# Design review: nanobody variants against a Streptomyces YrhB family protein

Target, a Streptomyces YrhB family protein or one domain of it: MIEREAAVRAVEEQLERDYQQWRAVSVNATRMAVVRVEEHELVWIVSWQSEEFVRTRNSGYMLVGNGPYLVDRVDGGLHQIGVVR

Starting nanobody: QLQLVESGGGLVQPGGSLRLSCEASGFTSSITYNYWYRQAPGKQRELVAFIRISGSTTYADSVKGRFTISRDNAKNTVYLQMNSLRPEDTAIYYCAKRLVLDTDGDTYWGKGTPVTVSS

Co-folded model of the target and the binder:
């Protein structure tokens, strides 16, 4: 089974890939950090936000529009919970 | 009791080097974000360096290429290597640590270590 720390690291690596894709098309792109990790029977739920929000707790830095990542506890597969646009 | 203690500050000449240490005690998890901040007289506290859970780093533009943040999880210690020091690096340097928990975690702060860069 995938351990809590490994799940968090996998999501951070994905957030870096997400940032690199975002910065390629937007000057407003910002790096993201993990907020919390919740254990469930089959998945880790890994919530994230902008680095500025995580550091400052200023709601003006909060990102919206995308949900947390799920990490499959058996095989480590990553899935992002999306918000309908 | 969760505690961060900085050490390694002092007086140094311009162009010199210092290595700051931030030793953590009472923390049971290594899944943490770690920061160095500084505050000069009459200025707001500013982020200097940030090391993520993955080990990747971010630096303030004013210190890029001169400062290096690193960590040793076995010793529960985070370091700031400061090279090519300038008078404008004079400040009290603080370490901070944020835990990743199943809820939003708090940020813990050290008491600070003073650094003076002067001829």
């Amino acid at each position: 089974m995938i351990e809590r720390e490994a799940a968090v690291r996998a999501v951070e690596e994905q957030l870096e890939r997400d940032y690199q894709q975002w910065r390629a098309v937007s000057v407003n792109a910002t790096r993201m950090a993990v907020v919390r990790v919740e254990e469930h029977e089959l998945v880790w739920i890994v919530s994230w936000q902008s680095e500025e929000f995580v550091r400052t707790r200023n709601s003006g830095y909060m990102l919206v529009g995308n949900g947390p990542y799920l990490v499959d506890r058996v095989d480590g597969g990553l899935h992002q919970i999306g918000v309908v646009r | 009791q969760l505690q961060l203690v900085e050490s390694g500050g002092g007086l140094v000449q311009p162009g010199g080097s210092l290595r700051l240490s931030c030793e953590a005690s009472g923390f049971t998890s290594s899944i943490t974000y770690n920061y160095w901040y500084r505050q000069a007289p009459g200025k707001q506290r500013e982020l200097v360096a940030f090391i993520r859970i993955s080990g990747s780093t971010t630096y303030a533009d004013s210190v890029k290429g001169r400062f290096t943040i690193s960590r040793d999880n076995a010793k529960n210690t985070v370091y700031l290597q400061m090279n090519s020091l300038r008078p404008e690096d004079t400040a009290i340097y603080y370490c901070a640590k944020r835990l990743v928990l199943d809820t939003d975690g708090d940020t813990y702060w050290g008491k600070g270590t003073p650094v003076t860069v002067s001829s």

The site combined helical target residues, notably V8, E12, E51, V54 and R55, with a strand running from A33 to E38 and the loop residues R31 and R57. The binder's CDR1 and CDR2 lay mostly against the helices, while CDR3 followed the strand. Numbering is sequential along each chain, with no antibody scheme applied. Every structure and binding effect described here was computed, not measured.

At each step, a script mutated the baseline, meaning the best design so far.

## 1. Y33D and I53M

Binder Y33 lay against target E12, A33 and V34, hydrogen-bonding to E12 and the V34 backbone, while binder I53 touched target V8 and E12. With Y33D and I53M in place, the binder was predicted to bind far worse, and neither was kept. No reliable pose emerged. Aspartate may have been repelled by target E12, but this step could not separate the two mutations.

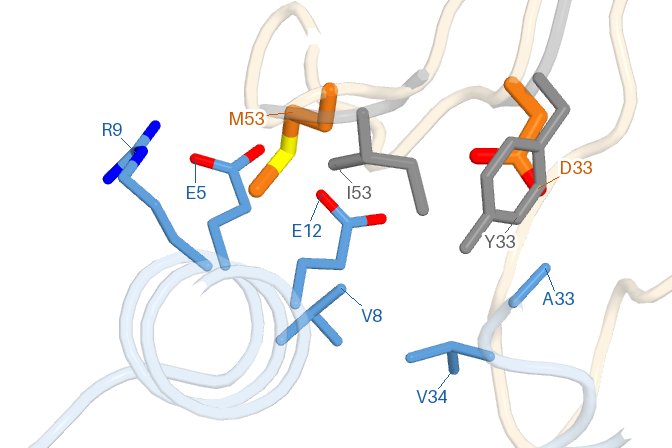
Y33D and I53M near target V8, E12 and V34, with old side chains gray, new ones orange and target residues blue. Each close-up shows one of several predicted models, with close polar atoms joined by dashes; the description keeps to bonds found in a majority of the models.

## 2. T103Y

Binder T103, in CDR3, only grazed target V35 and R36. The T103Y variant was modelled to associate about as readily as the baseline and was not adopted. Tyrosine stayed equally peripheral, although neighbouring binder D104 gained contact with target V35.

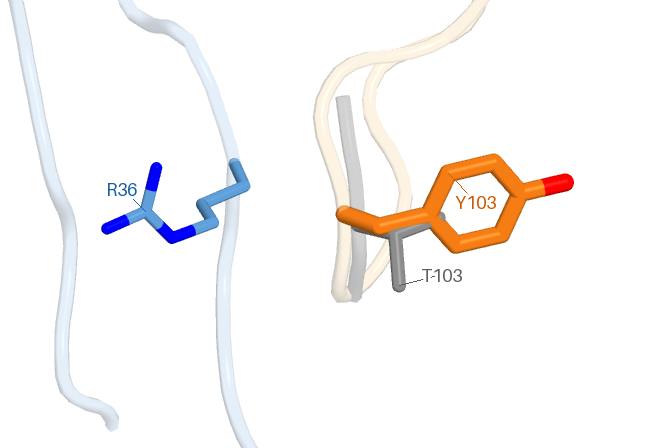
T103Y beside target R36.

## 3. R52N

Binder R52, in CDR2, formed a salt bridge with target E51 while sitting near the like-charged target R31. For R52N, the predicted interface was weaker, so arginine stayed. The pose was uncertain, but losing the bridge probably cost more than relieving the repulsion gained.

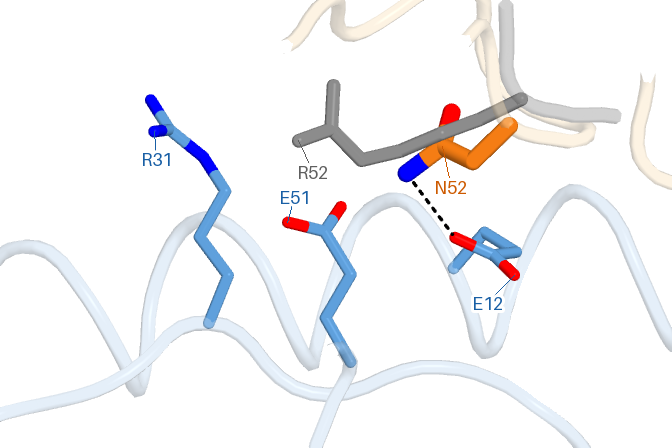
R52N among target E12, R31 and E51.

## 4. Y35W

Binder Y35, in CDR1, rested against target R55. With Y35W in place, predicted binding rose, and this variant became the baseline.

Tryptophan kept that contact, and its broader ring may offer arginine a better stacking surface. Binder F50 also reached target R55, binder R98 met target R57, and the binder's I53 backbone bonded to target R9. Binder I53 and S54 lost their packing against target E12.

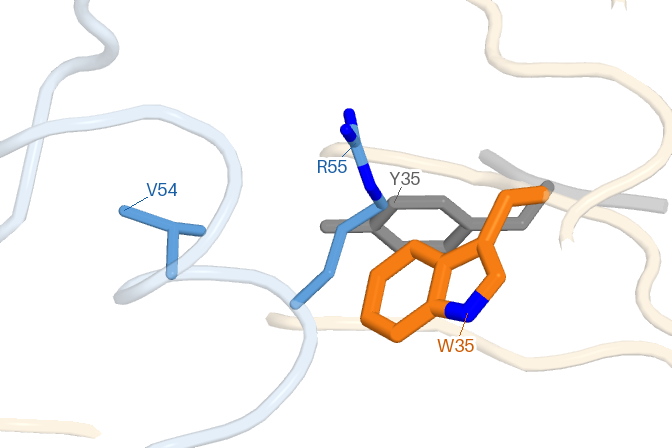
Y35W beside target V54 and R55.

## 5. I53K

Binder I53, in CDR2, touched target V8, and its backbone hydrogen-bonded to target R9 and E12. Carrying I53K, the binder was expected to underperform the baseline badly, so isoleucine remained. The variant could not be placed reliably. A flexible, charged lysine is probably a poor partner for the nonpolar valine.

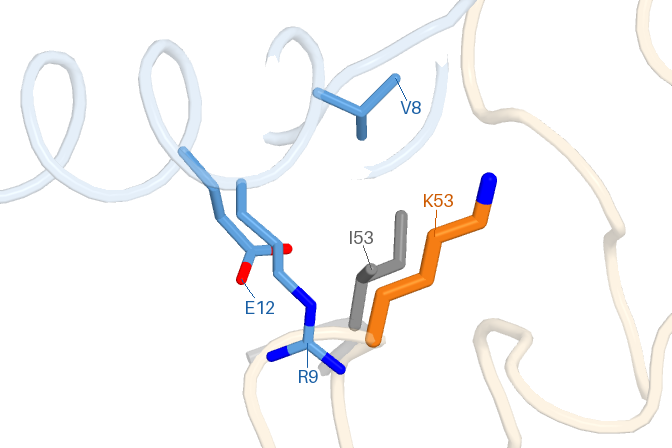
I53K laid onto the baseline pose, near target V8, R9 and E12.

## 6. T103Y

T103Y was tried again, now alongside binder W35, with the threonine still only brushing target V35 and R36. This time the binder was predicted to bind better, and the mutation joined the baseline.

Tyrosine itself still made little contact. Elsewhere, binder R98 gained a hydrogen bond to the target V54 backbone. Target R57 bonded to the binder's G105 backbone while losing its packing with binder R98 and its salt bridge with binder D104. The benefit may have come indirectly through CDR3 positioning, though the contacts did not clearly explain it.

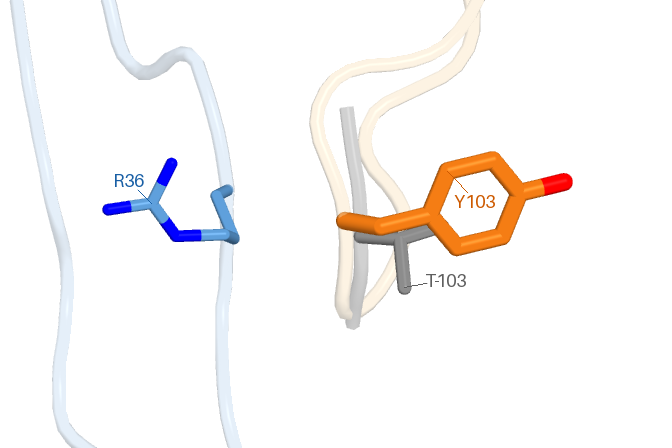
T103Y next to target R36.

## 7. Y33W

Binder Y33, in CDR1, covered target A33 and V34 and hydrogen-bonded to target E12 and the V34 backbone. The Y33W variant was computed to associate far less readily than the baseline and was dropped. It gave no dependable pose. Tryptophan is bulkier and lacks the hydroxyl, so it probably could not reproduce those bonds.

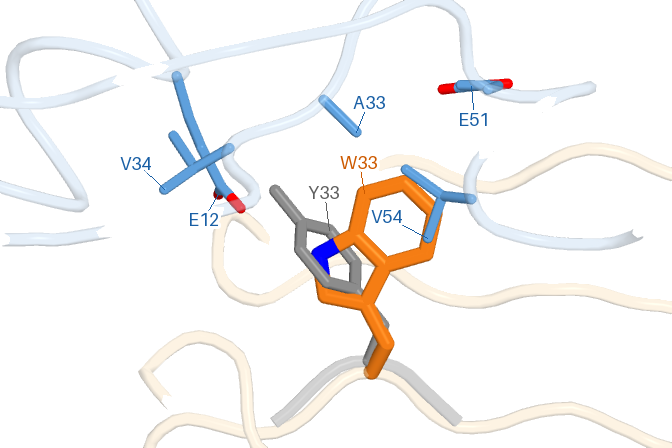
Y33W among target E12, A33, V34, E51 and V54.

## 8. F50I and D102G

Binder F50 lay against target E51 and R55, whereas binder D102 only skimmed target R36, V37 and E38. For the variant with F50I and D102G, the predicted interface was much weaker, and both were discarded. Its placement was unresolved. Either the lost aromatic surface or a more flexible CDR3 could have been responsible.

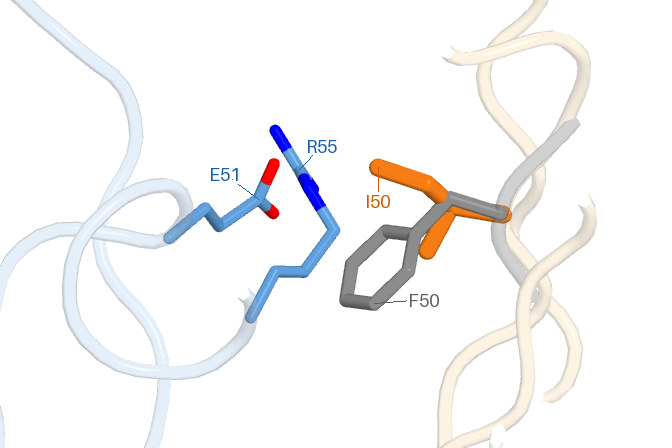
F50I laid onto the baseline pose, beside target E51 and R55.

## 9. I53V

I53V removed one carbon from the binder side chain touching target V8. Predicted binding fell sharply, and the baseline stood.

Valine still touched V8 and kept the backbone bond to target E12, but not the one to R9. Binder R98 lost its bond to target V54, and binder V100 lost contact with target V34. Such scattered losses suggest that isoleucine's exact shape helped seat the whole binder.

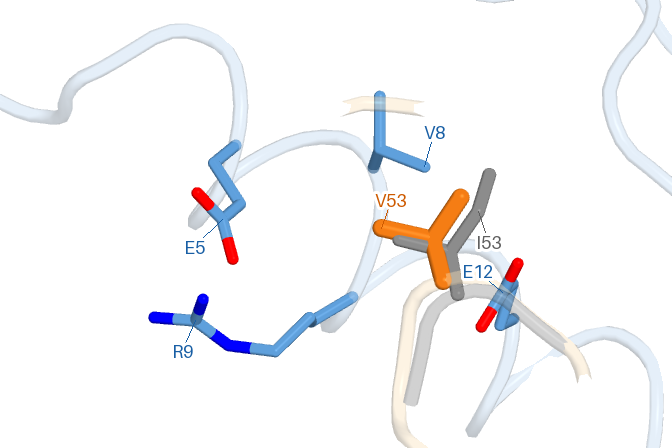
I53V near target E5, V8, R9 and E12.

## 10. S54G

Binder S54, in CDR2, hydrogen-bonded to target E12 through both side chain and backbone. With S54G included, the binder was expected to trail far behind the baseline, so the mutation was rejected. No trustworthy pose was found. Glycine removes the hydroxyl and frees the backbone, and either change could have loosened the hold on E12.

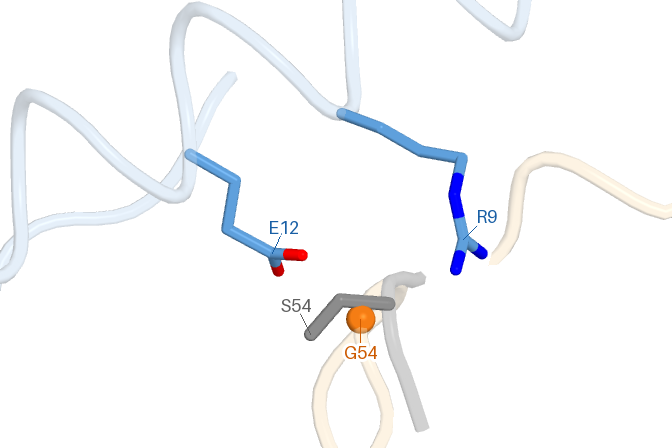
S54G beside target R9 and E12.

## 11. Y33N

Y33N put a short amide in place of the binder tyrosine that linked target E12 to the V34 backbone. The binder was predicted to bind far worse, and tyrosine was retained. The pose was uncertain. Asparagine can form hydrogen bonds, but likely lacked the reach and packing surface needed here.

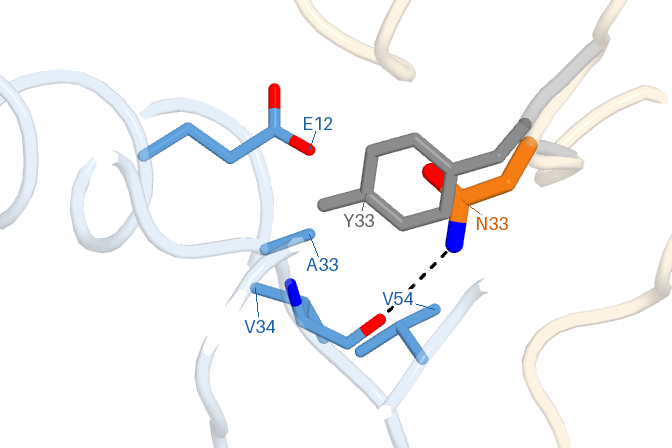
Y33N among target E12, A33, V34 and V54.

## 12. Y33F

Y33F removed only the hydroxyl from the binder ring lying on target A33 and V34. This variant was modelled to associate far less readily than the baseline and was set aside. Although it yielded no reliable pose, so small a change pointed to the hydroxyl's bonds with target E12 and V34 as central to tyrosine's role.

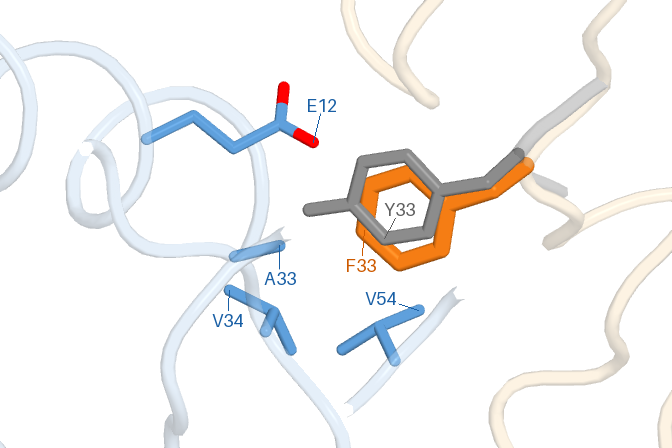
Y33F near target E12, A33, V34 and V54.

## 13. D104Y

Binder D104, in CDR3, formed a salt bridge with target R36. For D104Y, the computed interface was far weaker, so aspartate stayed. Tyrosine found no stable contact, and binder G105 lost its backbone bond to target R57. A new salt bridge from binder D106 to R57 apparently failed to compensate.

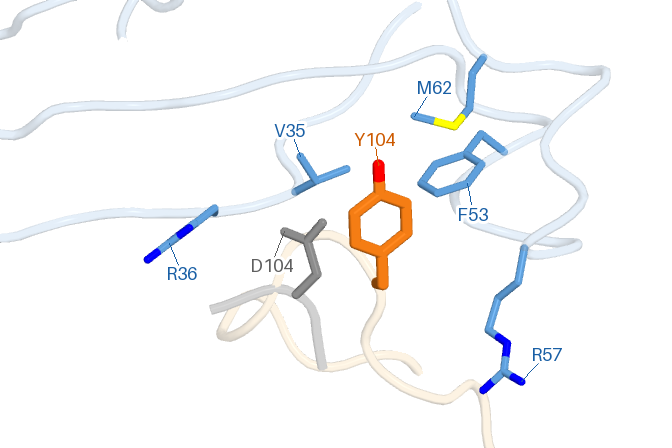
D104Y near target V35, R36 and R57.

## 14. I53Q

I53Q placed a polar side chain where the binder's isoleucine met target V8. Predicted binding dropped steeply, leaving the baseline unchanged. The variant had no well-defined pose. Taken with lysine and valine, glutamine suggested that this position needed both nonpolar character and the right size.

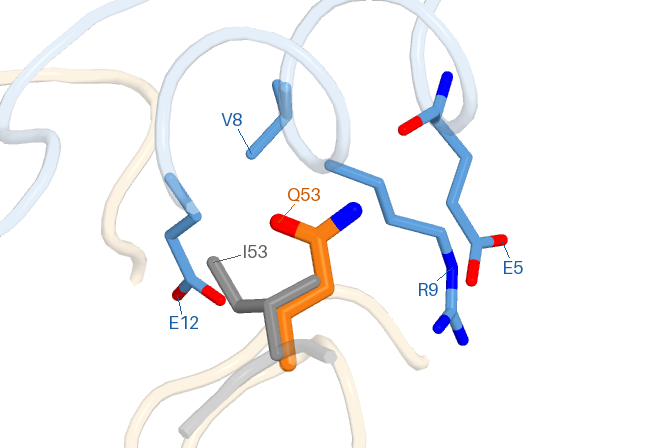
I53Q laid onto the baseline pose, near target V8, R9 and E12.

## 15. Y33N and T107Y

Binder Y33 bridged target E12 and V34, while binder T107, in CDR3, scarcely reached target V54 and R55. With Y33N and T107Y included, the binder was expected to fall far short of the baseline, and neither was carried forward. No dependable pose resulted. Y33N alone had caused a large loss in step 11, so the effect of T107Y remained unknown.

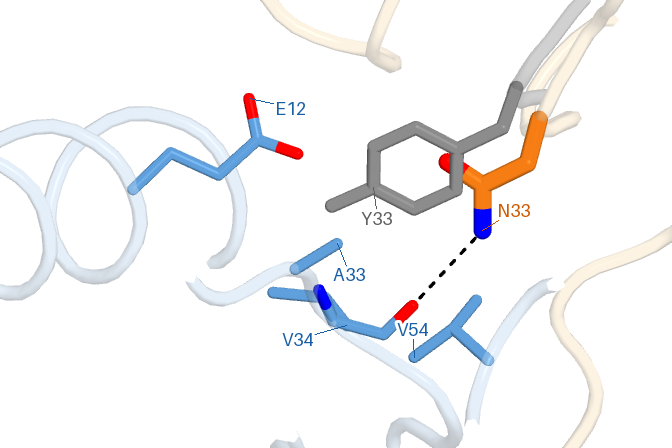
Y33N beside target E12, A33, V34 and V54.

## 16. S54T and R98F

Binder S54 hydrogen-bonded to target E12. Binder R98, in CDR3, touched target V54 and bonded to its backbone, but sat close to the positive target R57. With S54T and R98F in place, the binder was predicted to bind better, and both entered the baseline.

Threonine kept serine's bonds and added packing against target R9 and E12. Phenylalanine settled against target V35 and V54, removing the like-charge pairing. Binder W35 also reached target V54, and binder G105 and T107 bonded to the backbones of target V35 and V54 respectively, while binder V100 lost contact with target V37. Both mutations plausibly improved packing, but neither was tested alone.

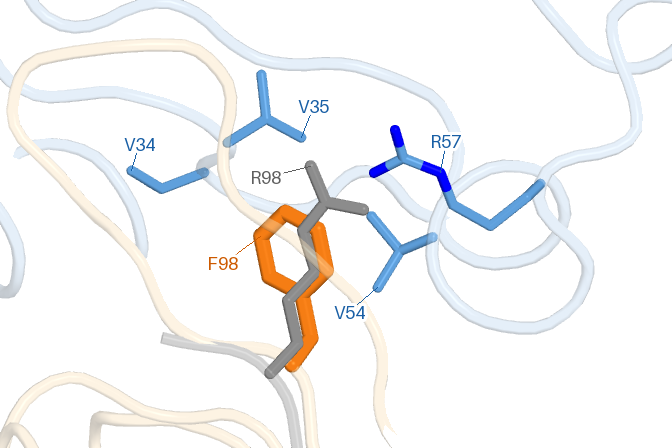
R98F among target V34, V35, V54 and R57.

## 17. R52E

Binder R52 now rested on target E12, still paired with target E51 and still near target R31. The R52E variant was modelled to associate far less readily than the baseline and was not kept. Glutamate still touched E12, but the salt bridge was gone and its charge lay near target E12, E16 and E51. Repulsion from that acidic cluster likely compounded the loss.

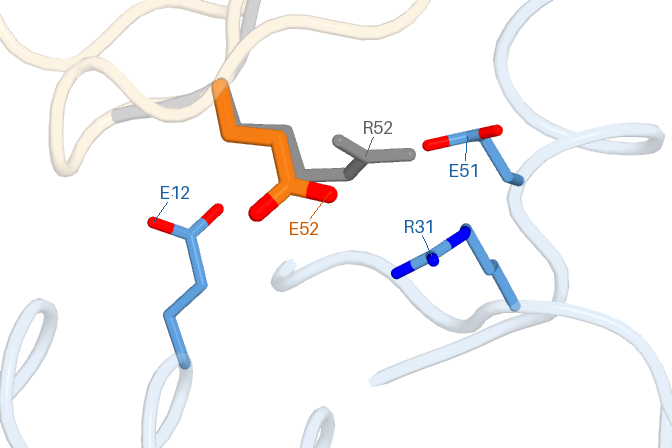
R52E among target E12, R31 and E51.

## What this target wants from a binder

The best design came from step 16. It carried Y35W, S54T, R98F and T103Y, and was predicted to bind far better than the start, with a confidently modelled interface.

Final nanobody: QLQLVESGGGLVQPGGSLRLSCEASGFTSSITYNWWYRQAPGKQRELVAFIRITGSTTYADSVKGRFTISRDNAKNTVYLQMNSLRPEDTAIYYCAKFLVLDYDGDTYWGKGTPVTVSS

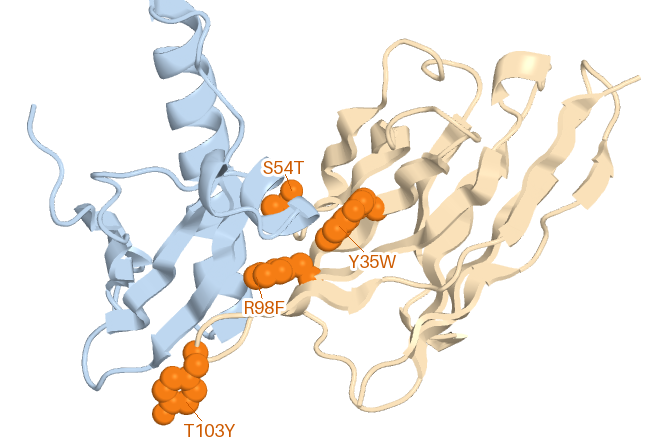
The final complex, with the target pale blue, the binder pale orange and side chains that differ from the start as orange spheres.

Around target V8 and E12, the predictions favored a precise fit: tyrosine at binder position 33 to link E12 with the strand, isoleucine at 53 against V8, and a small hydroxyl-bearing residue at 54. They also favored arginine at binder 52, facing target E51.

Near target V54 and R55, they favored aromatic surface, most clearly tryptophan at binder 35. Binder F50 and F98 fitted that pattern, though neither position was varied alone. Along the strand, the preferred design paired the backbones of binder L101 and G105 with target V37 and V35, and kept the acidic binder D104 beside target R36. Tyrosine at binder 103 helped only once W35 was present, so a neutral mutation can merit retesting on a new baseline.

The predictions argued against replacing binder Y33, even with another aromatic residue, and against a shorter or polar residue at 53, glycine at 54, or giving up the salt bridges at 52 and 104.